The target is the putative bacterial N-acetyltransferase YsnE: MSLKILYTDSTNIDFIRLIKLLDDDLNERYGELQKQYDKHNKVDYINDVVIIYNDEVPVACGAFKEHNIDAIELKRIFVTKENRRQGLSKLIISELEKLGRNKGYKYALLETGIKQHEAINLYRSTGYKIIENYEPYRGNSNSVCMEKHL

The starting binder was a nanobody, numbered sequentially along its chain: EVQLVESGGGLVQPGGSLTLSCAASGSSIGPSSVAWYRQAPGKKRELVAGIYSNGLLYYMDSVKGRFTISRDNAKNSVYLQMNSLRAEDTAVYYCAAIIPRGGYTIQYWGQGTLVTVSS

Folding the sequences together gives this model.
């Protein structure tokens, strides 16, 4: 096993493939929500993306966008099925936090579905705590927002 | 050191064709994900077409059926055949490759080649 890290953006071809795998996995689990992707596939460019390679194979990714001058919002954290349970999600989160800290941000934020129990537990285990929902999730009872001081 | 050099850009009429070439040196691109990107004035760079490391192909929707990406591993080169060109295809086109280097993986970029589609 030879893990290598790439810092890139959302136009990276390996990131696009990993996000397709993420979208496919969500569609298998939640079908109905996936049907709206065509409208939202015009996803804004993301400048800050991390990809992990294992023996030249892309196996994990994550991204962040600026939320405000003090905070980033984590997005698109994914590990391929074959590479789970090896701490890669925590590694992706840690690398995104380092990148955000090095760019001068003070907080990391995220939103996840209230039913995403594994994701919520992962974020808690890395120091995130639940906060009041921020825009655009304010008033959305299906969303859980979390925060960590970088 | 790895270098990617694009060529084949130029001025072409709408409906015309161009072939872009990307020659790599300093490393083999055969096992790598490779891609063509483009950037029009005032817009962000976008992925046009690519070859994943497993050999599968990617095309953005607006170029499907008009563009064909290929690679020639013996020549360490990647090509983009562009047919039925339109004014909106005007951009600087960049070749990129994701190459392992020692303990790291690096995405390398060429300097770009200009394609202008105009009457």
């Amino acid at each position: 096993m030879s893990l290598k890290i790439l810092y890139t953006d959302s136009t990276n071809i390996d990131f696009i493939r990993l996000i397709k795998l993420l979208d496919d996995d969500l569609n298998e689990r939640y079908g109905e929500l996936q049907k709206q992707y065509d409208k939202h596939n015009k996803v804004d460019y993301i400048n800050d993306v991390v990809i992990i390679y294992n023996d030249e194979v892309p196996v994990a990714c994550g991204a962040f966008k600026e939320h405000n001058i003090d905070a980033i919002e984590l997005k698109r954290i994914f590990v391929t099925k074959e590479n789970r349970r090896q701490g890669l999600s925590k590694l992706i989160i840690s690398e995104l936090e380092k990148l955000g800290r090095n760019k001068g941000y003070k907080y990391a934020l995220l939103e996840t579905g209230i039913k995403q129990h594994e994701a919520i537990n992962l974020y808690r285990s890395t120091g995130y705590k639940i906060i009041e929902n921020y825009e655009p999730y304010r008033g959305n009872s299906n969303s859980v927002c979390m925060e960590k001081h970088l | 050191e790895v270098q990617l050099v694009e060529s084949g850009g130029g001025l072409v009429q709408p409906g015309g064709s161009l072939t872009l070439s990307c020659a790599a040196s300093g490393s083999s691109i055969g096992p790598s994900s490779v891609a063509w990107y483009r950037q029009a004035p005032g817009k962000k760079r976008e992925l046009v077409a690519g070859i994943y490391s497993n050999g599968l192909l990617y095309y953005m929707d607006s170029v499907k059926g008009r563009f064909t990406i290929s690679r020639d591993n013996a020549k360490n080169s990647v090509y983009l055949q562009m047919n039925s060109l339109r004014a909106e295809d005007t951009a600087v086109y960049y070749c990129a490759a994701i190459i392992p280097r020692g303990g790291y993986t690096i995405q390398y970029w060429g300097q770009g080649t200009l394609v202008t589609v105009s009457s």

All structures here were computer-generated, and the effects on binding were predicted from them rather than measured.

## Mutant 1

With Y52R, the binder was predicted to bind worse than the starting design, our first reference. Tyr52, in the binder's CDR2 loop, had rested against the target's helical residues Ile13 and Arg17. The mutant could not be placed reliably, but trading an aromatic ring for a positive charge beside Arg17 was plausibly unfavorable.

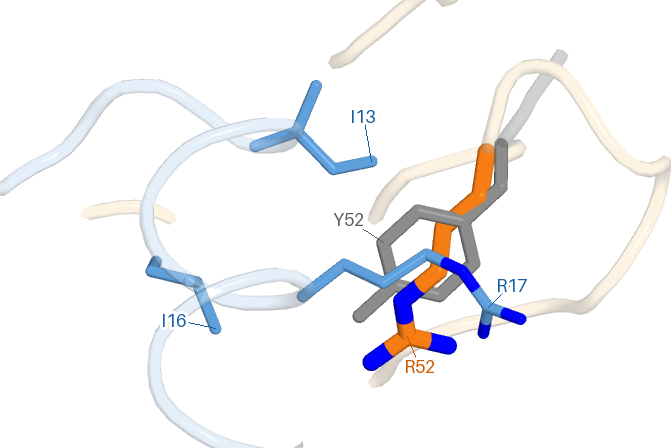
Y52R is overlaid on the reference pose, with the old side chain gray, the new one orange, and target Ile13, Ile16 and Arg17 blue. In every panel, a dashed line is a polar contact in that particular model; the text follows the consensus of the predictions, so the two can differ.

## Mutant 2

S33Y+N54Q+P100N was worth a look because it impaired predicted binding. In the reference, Ser33 in CDR1 hydrogen-bonded to target Asp14, Asn54 in CDR2 grazed target Arg17, and Pro100 in CDR3 leaned on target Glu56. No dependable pose emerged. A bulky tyrosine or the loss of proline's rigidity could have been responsible.

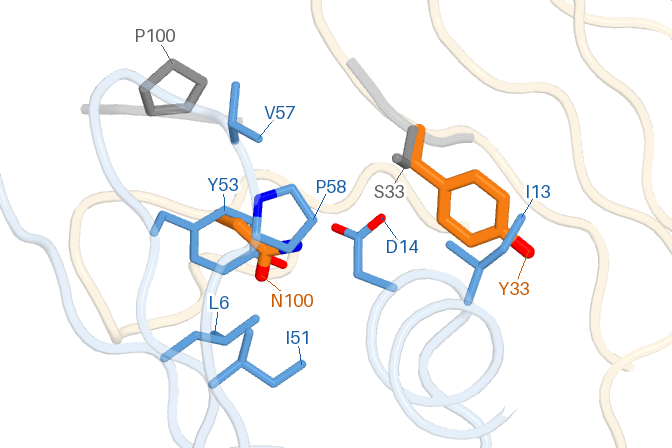
P100N and S33Y are overlaid on the reference pose near target Ile13, Asp14 and Tyr53.

## Mutant 3

The L56T swap seemed to hurt modelled binding, so the reference stood. Leu56 in CDR2 had only brushed target Arg17, and the mutant's position was uncertain. So faint a contact did not explain the cost of the shorter, more polar threonine.

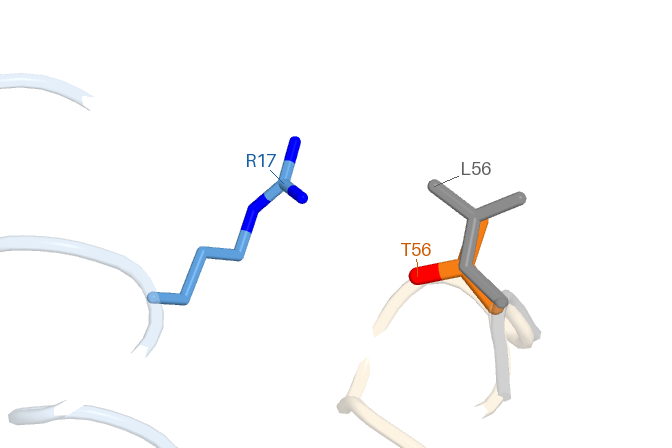
L56T is overlaid on the reference pose beside target Arg17.

## Mutant 4

Relative to the reference, Y52K+Y58W was expected to bind worse. In CDR2, lysine replaced the ring lying against target Ile13 and Arg17, while tryptophan enlarged a residue that scarcely reached target Ile16. A positive charge near Arg17 was again a suspect, though there was no trustworthy pose to check.

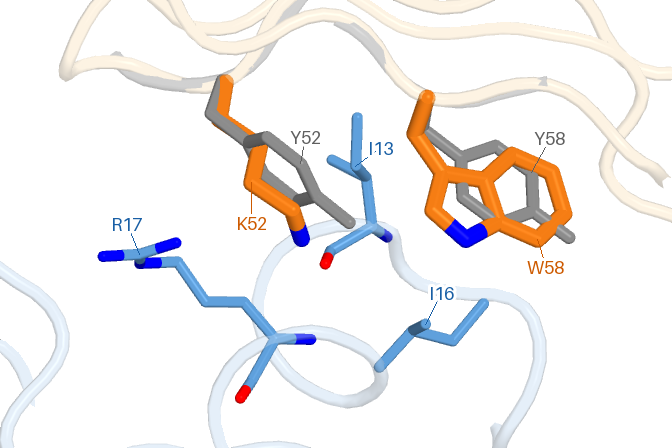
Y52K+Y58W is overlaid on the reference pose with target Ile13, Ile16 and Arg17.

## Mutant 5

Here Y104D raised predicted binding, and the mutant became the reference. Tyr104 in CDR3 had made only glancing contact with target Lys4, and aspartate likewise skimmed Lys4 and Ile5. Elsewhere, the binder's framework Arg45 gained a salt bridge to target Asp9. The benefit may have come from that bridge, or from bringing a negative charge near Lys4.

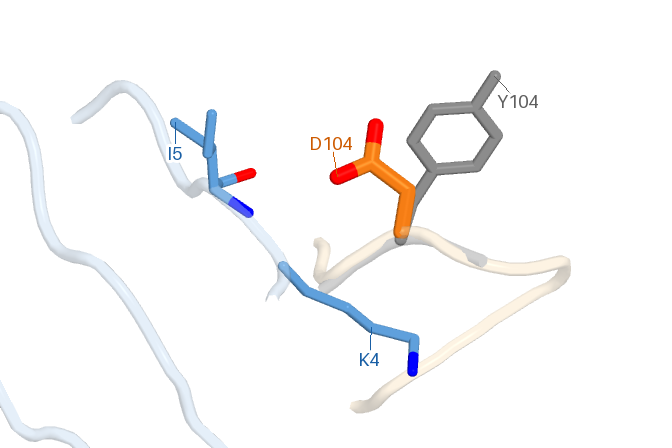
Y104D is shown beside target Lys4 and Ile5.

## Mutant 6

For Y52L+D104W+T105Y, computed affinity fell below that of the new reference. Leu52 kept the packing against target Ile13 and Arg17, and Trp104 made only light contacts. In CDR3, Thr105 had rested on target Tyr53; tyrosine also reached Lys4, Leu6 and Glu56 and formed hydrogen bonds with the backbones of Ile5 and Glu56. Binder Pro100 lost its contact with Glu56, but the generally richer contacts did not explain the decline.

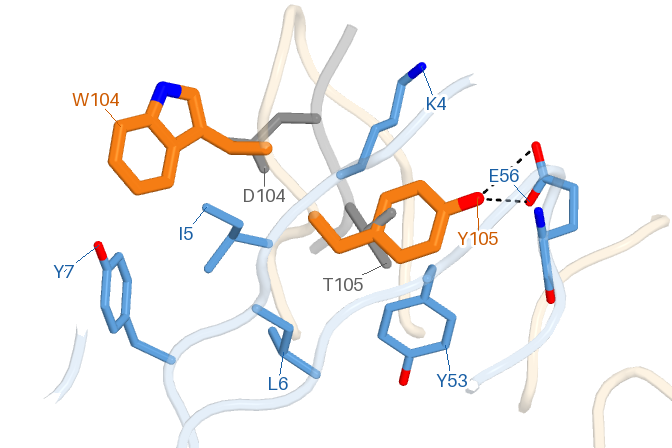
T105Y and D104W are shown with target Lys4 through Tyr7, Tyr53 and Glu56.

## Mutant 7

With A35K+N54D+G103R, the binder was predicted to bind far worse. Its Ala35, Asn54 and Gly103, one in each CDR, had lightly touched target Ile13, Arg17 and Lys4, respectively. The mutant had no reliable pose. Lysine beside the hydrophobic Ile13 and arginine beside the positive Lys4 both looked like poor chemical matches.

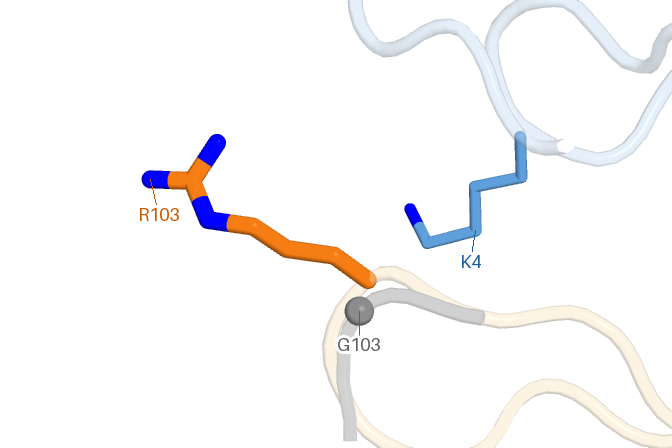
G103R is overlaid on the reference pose beside target Lys4.

## Mutant 8

Y52H+N54M+I98M deserved a look because it severely impaired modelled binding. Besides changing the peripheral Asn54, it replaced two of the binder's packing residues: Tyr52, against target Ile13 and Arg17, and Ile98 in CDR3, against target Asp14 and Tyr53. Disturbing both patches may have been too much, although the new contacts could not be established.

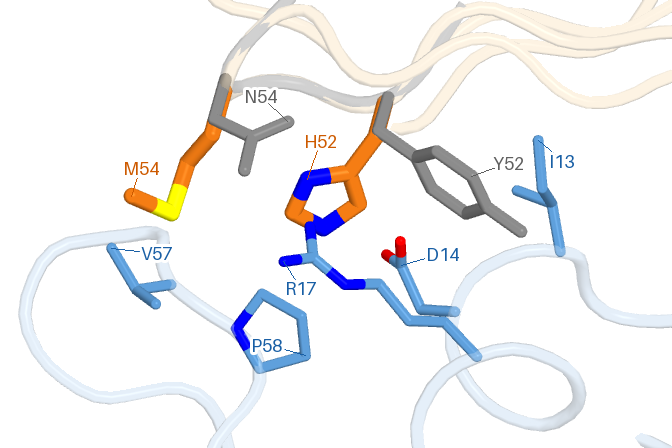
Y52H and N54M are overlaid on the reference pose near target Ile13, Asp14 and Arg17.

## Mutant 9

The T105V swap seemed to do almost nothing to predicted binding, and the reference stayed. Valine has a methyl where threonine has a hydroxyl, and it extended this CDR3 contact from target Tyr53 to Lys4 and Leu6 as well. Meanwhile, binder Arg45 lost its salt bridge to target Asp9, so the two effects may have cancelled.

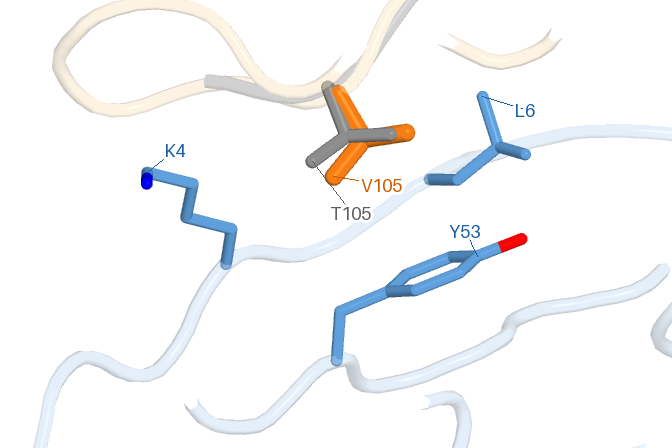
T105V is shown with target Lys4, Leu6 and Tyr53.

## Mutant 10

Relative to the reference, L56S+D104Y+T105V was expected to bind better, and all three swaps were carried forward. The restored Tyr104 now lay against target Tyr7. Val105 nestled among target Lys4, Leu6 and Tyr53 and added a main-chain hydrogen bond with Ile5. Ser56 made no lasting contact, and binder Arg45 again lost its salt bridge.

Since valine alone had been neutral, and aspartate had earlier beaten tyrosine at 104, the gain apparently depended on the combination, which perhaps seated CDR3 better along the target's strand.

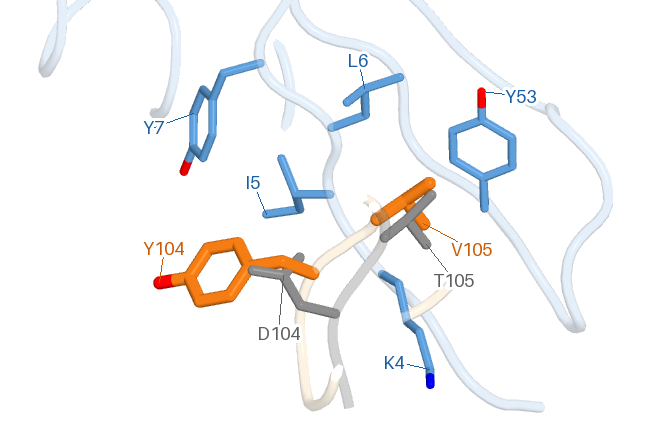
T105V and D104Y are shown with target Lys4 through Tyr7 and Tyr53.

## Mutant 11

Here G103Y+Y104L kept computed binding roughly steady and was not adopted. Leu104 took over tyrosine's packing against target Tyr7, suggesting that this contact did not require a ring. Tyr103 formed a main-chain hydrogen bond with target Ile5, which glycine had only grazed, but the pair brought no net benefit.

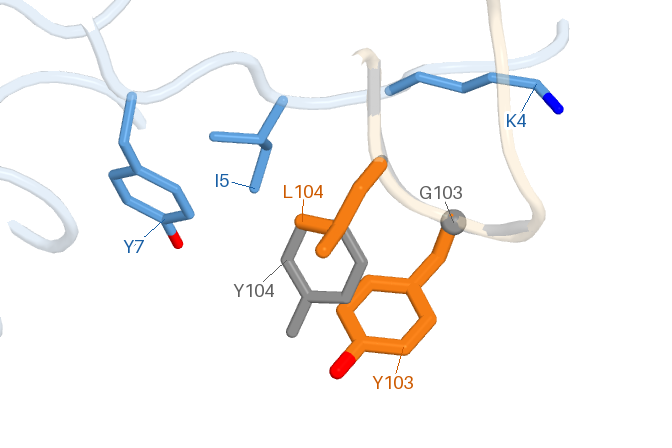
G103Y+Y104L is shown with target Lys4, Ile5 and Tyr7.

## Mutant 12

For I51Y+Y52W, predicted affinity fell steeply. In CDR2, Ile51 had just reached target Ile13, while Tyr52 covered Ile13 and Arg17. Enlarging two neighbors may have crowded the helix or distorted the loop, but the mutant's placement was too uncertain to tell.

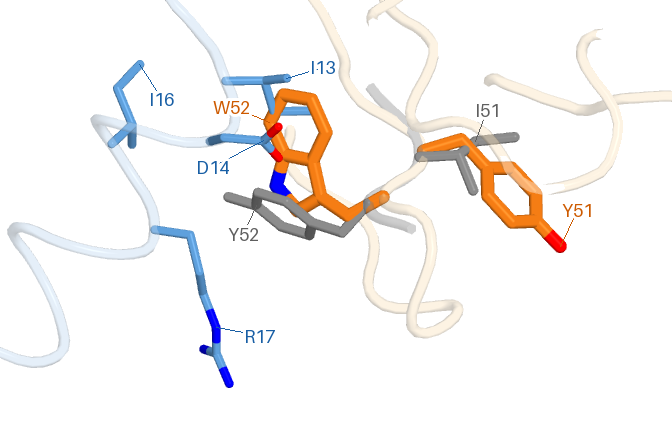
I51Y+Y52W is overlaid on the reference pose near target Ile13, Asp14, Ile16 and Arg17.

## Mutant 13

With Y52E+Q107T, the binder was predicted to bind far worse, and it took a different pose. Glu52 contacted target Asn12 and Ile13, hydrogen-bonding to the latter's backbone, but lacked tyrosine's packing against Arg17. In CDR3, Gln107 had hydrogen-bonded to target Asn12, whereas the shorter threonine engaged Asn41. Losing both the ring and the long amide may have unseated the original arrangement.

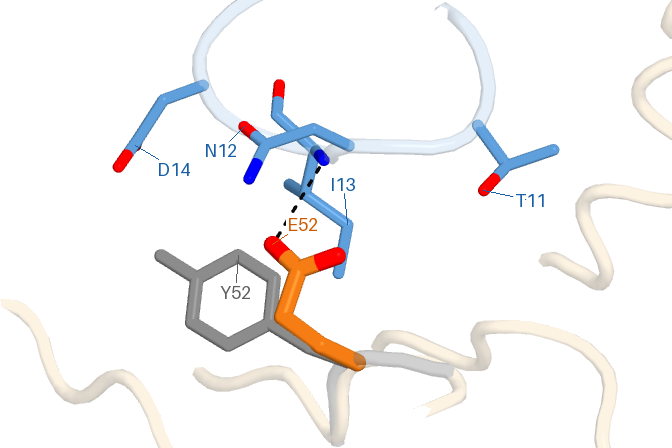
Y52E is shown near target Thr11 through Asp14, with the old binder overlaid on the new pose.

## Mutant 14

S33T+I98H was worth a look because it greatly improved predicted binding, and it became the reference. Ile98 had offered only hydrocarbon to target Asp14 and Tyr53. Histidine still lay against Asp14, but also hydrogen-bonded to Asn12, Asp14 and Tyr53. Thr33 gave up serine's bond to Asp14 and merely brushed target Ile13.

Elsewhere, binder Arg45 regained its bridge to target Asp9, and binder Ala35 and Tyr104 gained packing against Ile13 and Ile5, respectively, while framework Tyr37 lost its bond to the backbone of target Thr11. Histidine, which can both donate and accept hydrogen bonds, plausibly suited this polar patch, though neither swap was tested alone.

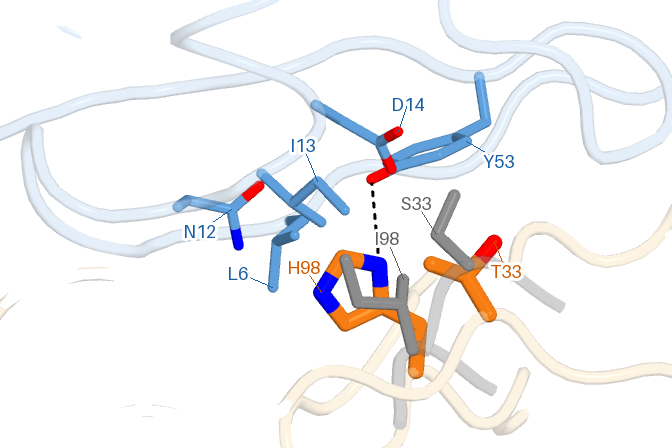
S33T+I98H is shown with target Leu6, Asn12, Ile13, Asp14 and Tyr53.

## Mutant 15

The Y52N+Y58W+Y104R swaps seemed to hurt modelled binding badly. In a different pose, Trp58 occupied target Ile13 and Arg17, formerly Tyr52's partners, while Asn52 sat at target Asn12 and Ile13. Binder position 104 left target Ile5 and Tyr7 for Lys42 and a salt bridge with Asp44. These new contacts apparently could not compensate for the two tyrosines' original packing.

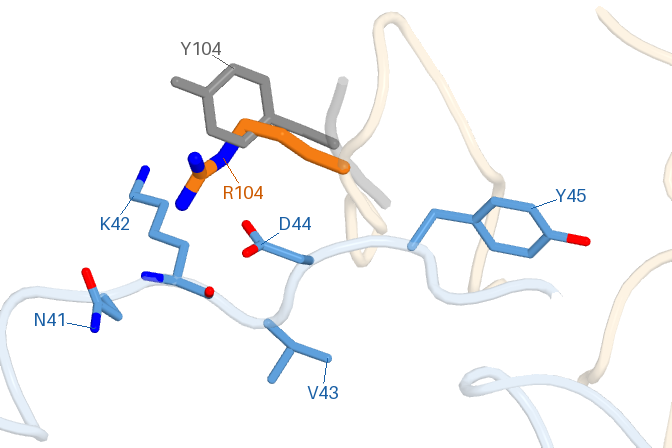
Y104R is shown near target Asn41 through Tyr45, with the old binder overlaid on the new pose.

## Mutant 16

Relative to the reference, T33N+G103I was expected to bind far worse. Asn33, like threonine, hardly touched target Ile13. In this reference Gly103 made a main-chain hydrogen bond with target Ile5, whereas isoleucine bonded to and leaned on Tyr7. Binder Gly102 lost its bond to target Lys4, and framework Lys44 came off target Tyr45. A branched side chain may have pulled CDR3 out of alignment with the strand.

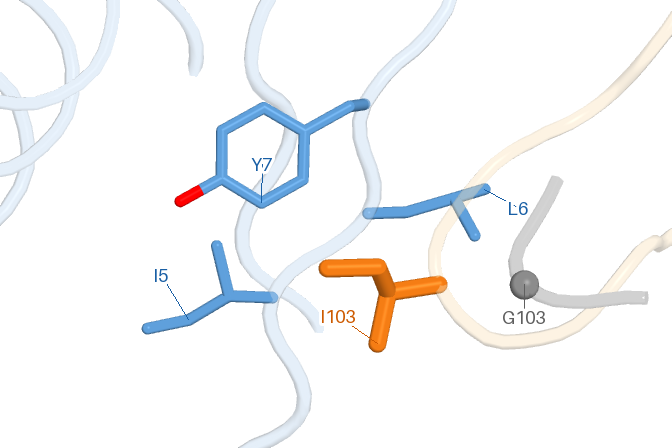
G103I is shown near target Ile5, Leu6 and Tyr7, with the old binder overlaid on the new pose.

## Mutant 17

Here G102E+Q107N sharply lowered computed binding. The backbone of Gly102 in CDR3 had hydrogen-bonded to target Lys4, but glutamate found no stable partner, despite its complementary charge. Shortening Gln107 moved its hydrogen bond from target Thr8 to Asp9. The pose shifted, and although binder Tyr52 gained a bond to target Asp14, the framework lost its hold on target Tyr45 and Asp9. Glycine's flexibility or glutamine's reach may have been needed.

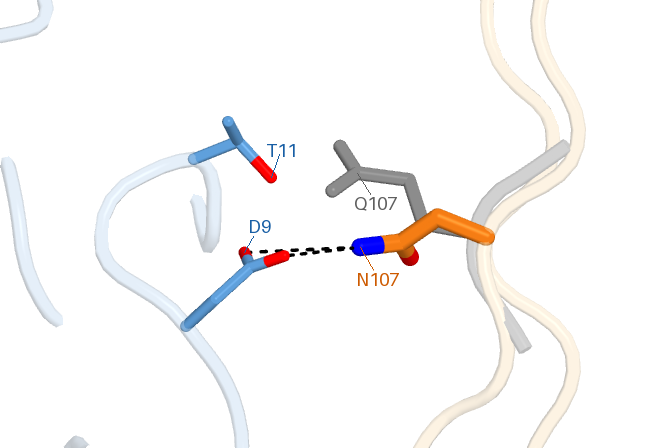
Q107N is shown near target Asp9 and Thr11, with the old binder overlaid on the new pose.

## Mutant 18

For T33I+I106L, predicted affinity fell far below the reference. Ile33 pressed more fully against target Ile13 than threonine had, while Leu106 in CDR3 lost isoleucine's faint contact with target Leu6. The pose shifted: binder Lys44 traded target Tyr45 for a salt bridge with Asp44, and binder Arg45 let go of Asp9. Extra bulk at 33 might have nudged the binder aside, though the swaps were not separated.

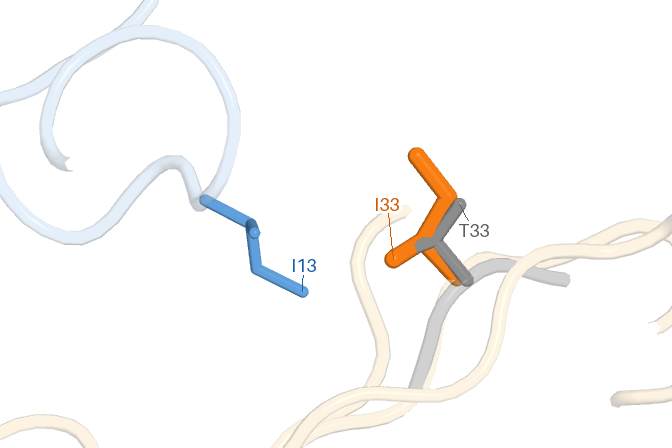
T33I is shown beside target Ile13, with the old binder overlaid on the new pose.

## What the target wants

The best design was mutant 14, which carried S33T+L56S+I98H+T105V relative to the start and was predicted to bind far better, with a confidently modelled interface: EVQLVESGGGLVQPGGSLTLSCAASGSSIGPSTVAWYRQAPGKKRELVAGIYSNGSLYYMDSVKGRFTISRDNAKNSVYLQMNSLRAEDTAVYYCAAHIPRGGYVIQYWGQGTLVTVSS

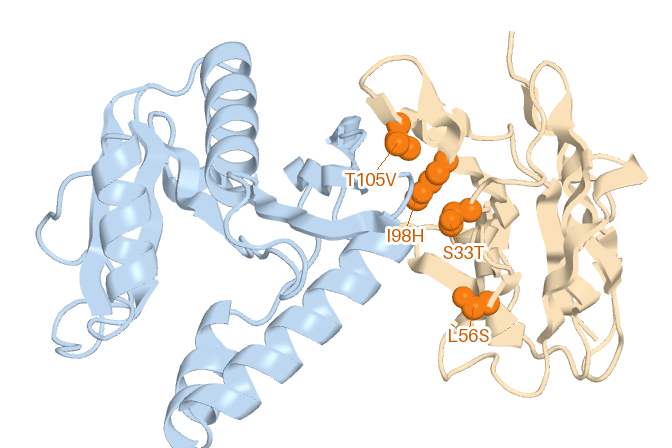
The final complex is shown with the target pale blue, the binder pale orange, and the side chains of S33T+L56S+I98H+T105V as orange spheres.

At the target's helix, the predictions favored hydrophobic cover for Ile13 from binder Ala35, Leu47 and Tyr52, with the tyrosine also lying against Arg17. Next to it, they favored a hydrogen-bonding histidine at 98, paired with a small threonine at 33, to meet target Asn12, Asp14 and Tyr53.

Along the target's strand, they favored backbone hydrogen bonds from binder Gly102, Gly103 and Val105, a packing side chain such as tyrosine at 104 against target Tyr7, and the compact valine against Lys4, Leu6 and Tyr53. The long amide of binder Gln107 reached target Thr8. The framework took part too, with Tyr37 at target Thr11 and Ile13, Lys44 against Tyr45, and the positive Arg45 paired with Asp9.

The predictions argued most consistently against replacing Tyr52, since every mutant that did so fared worse. They also disfavored combinations that put a charge at 35, 102 or 103, went larger than threonine at 33, or shortened Gln107. New contacts were not enough when the pose changed, as every mutant seen to move the binder was predicted to bind far worse.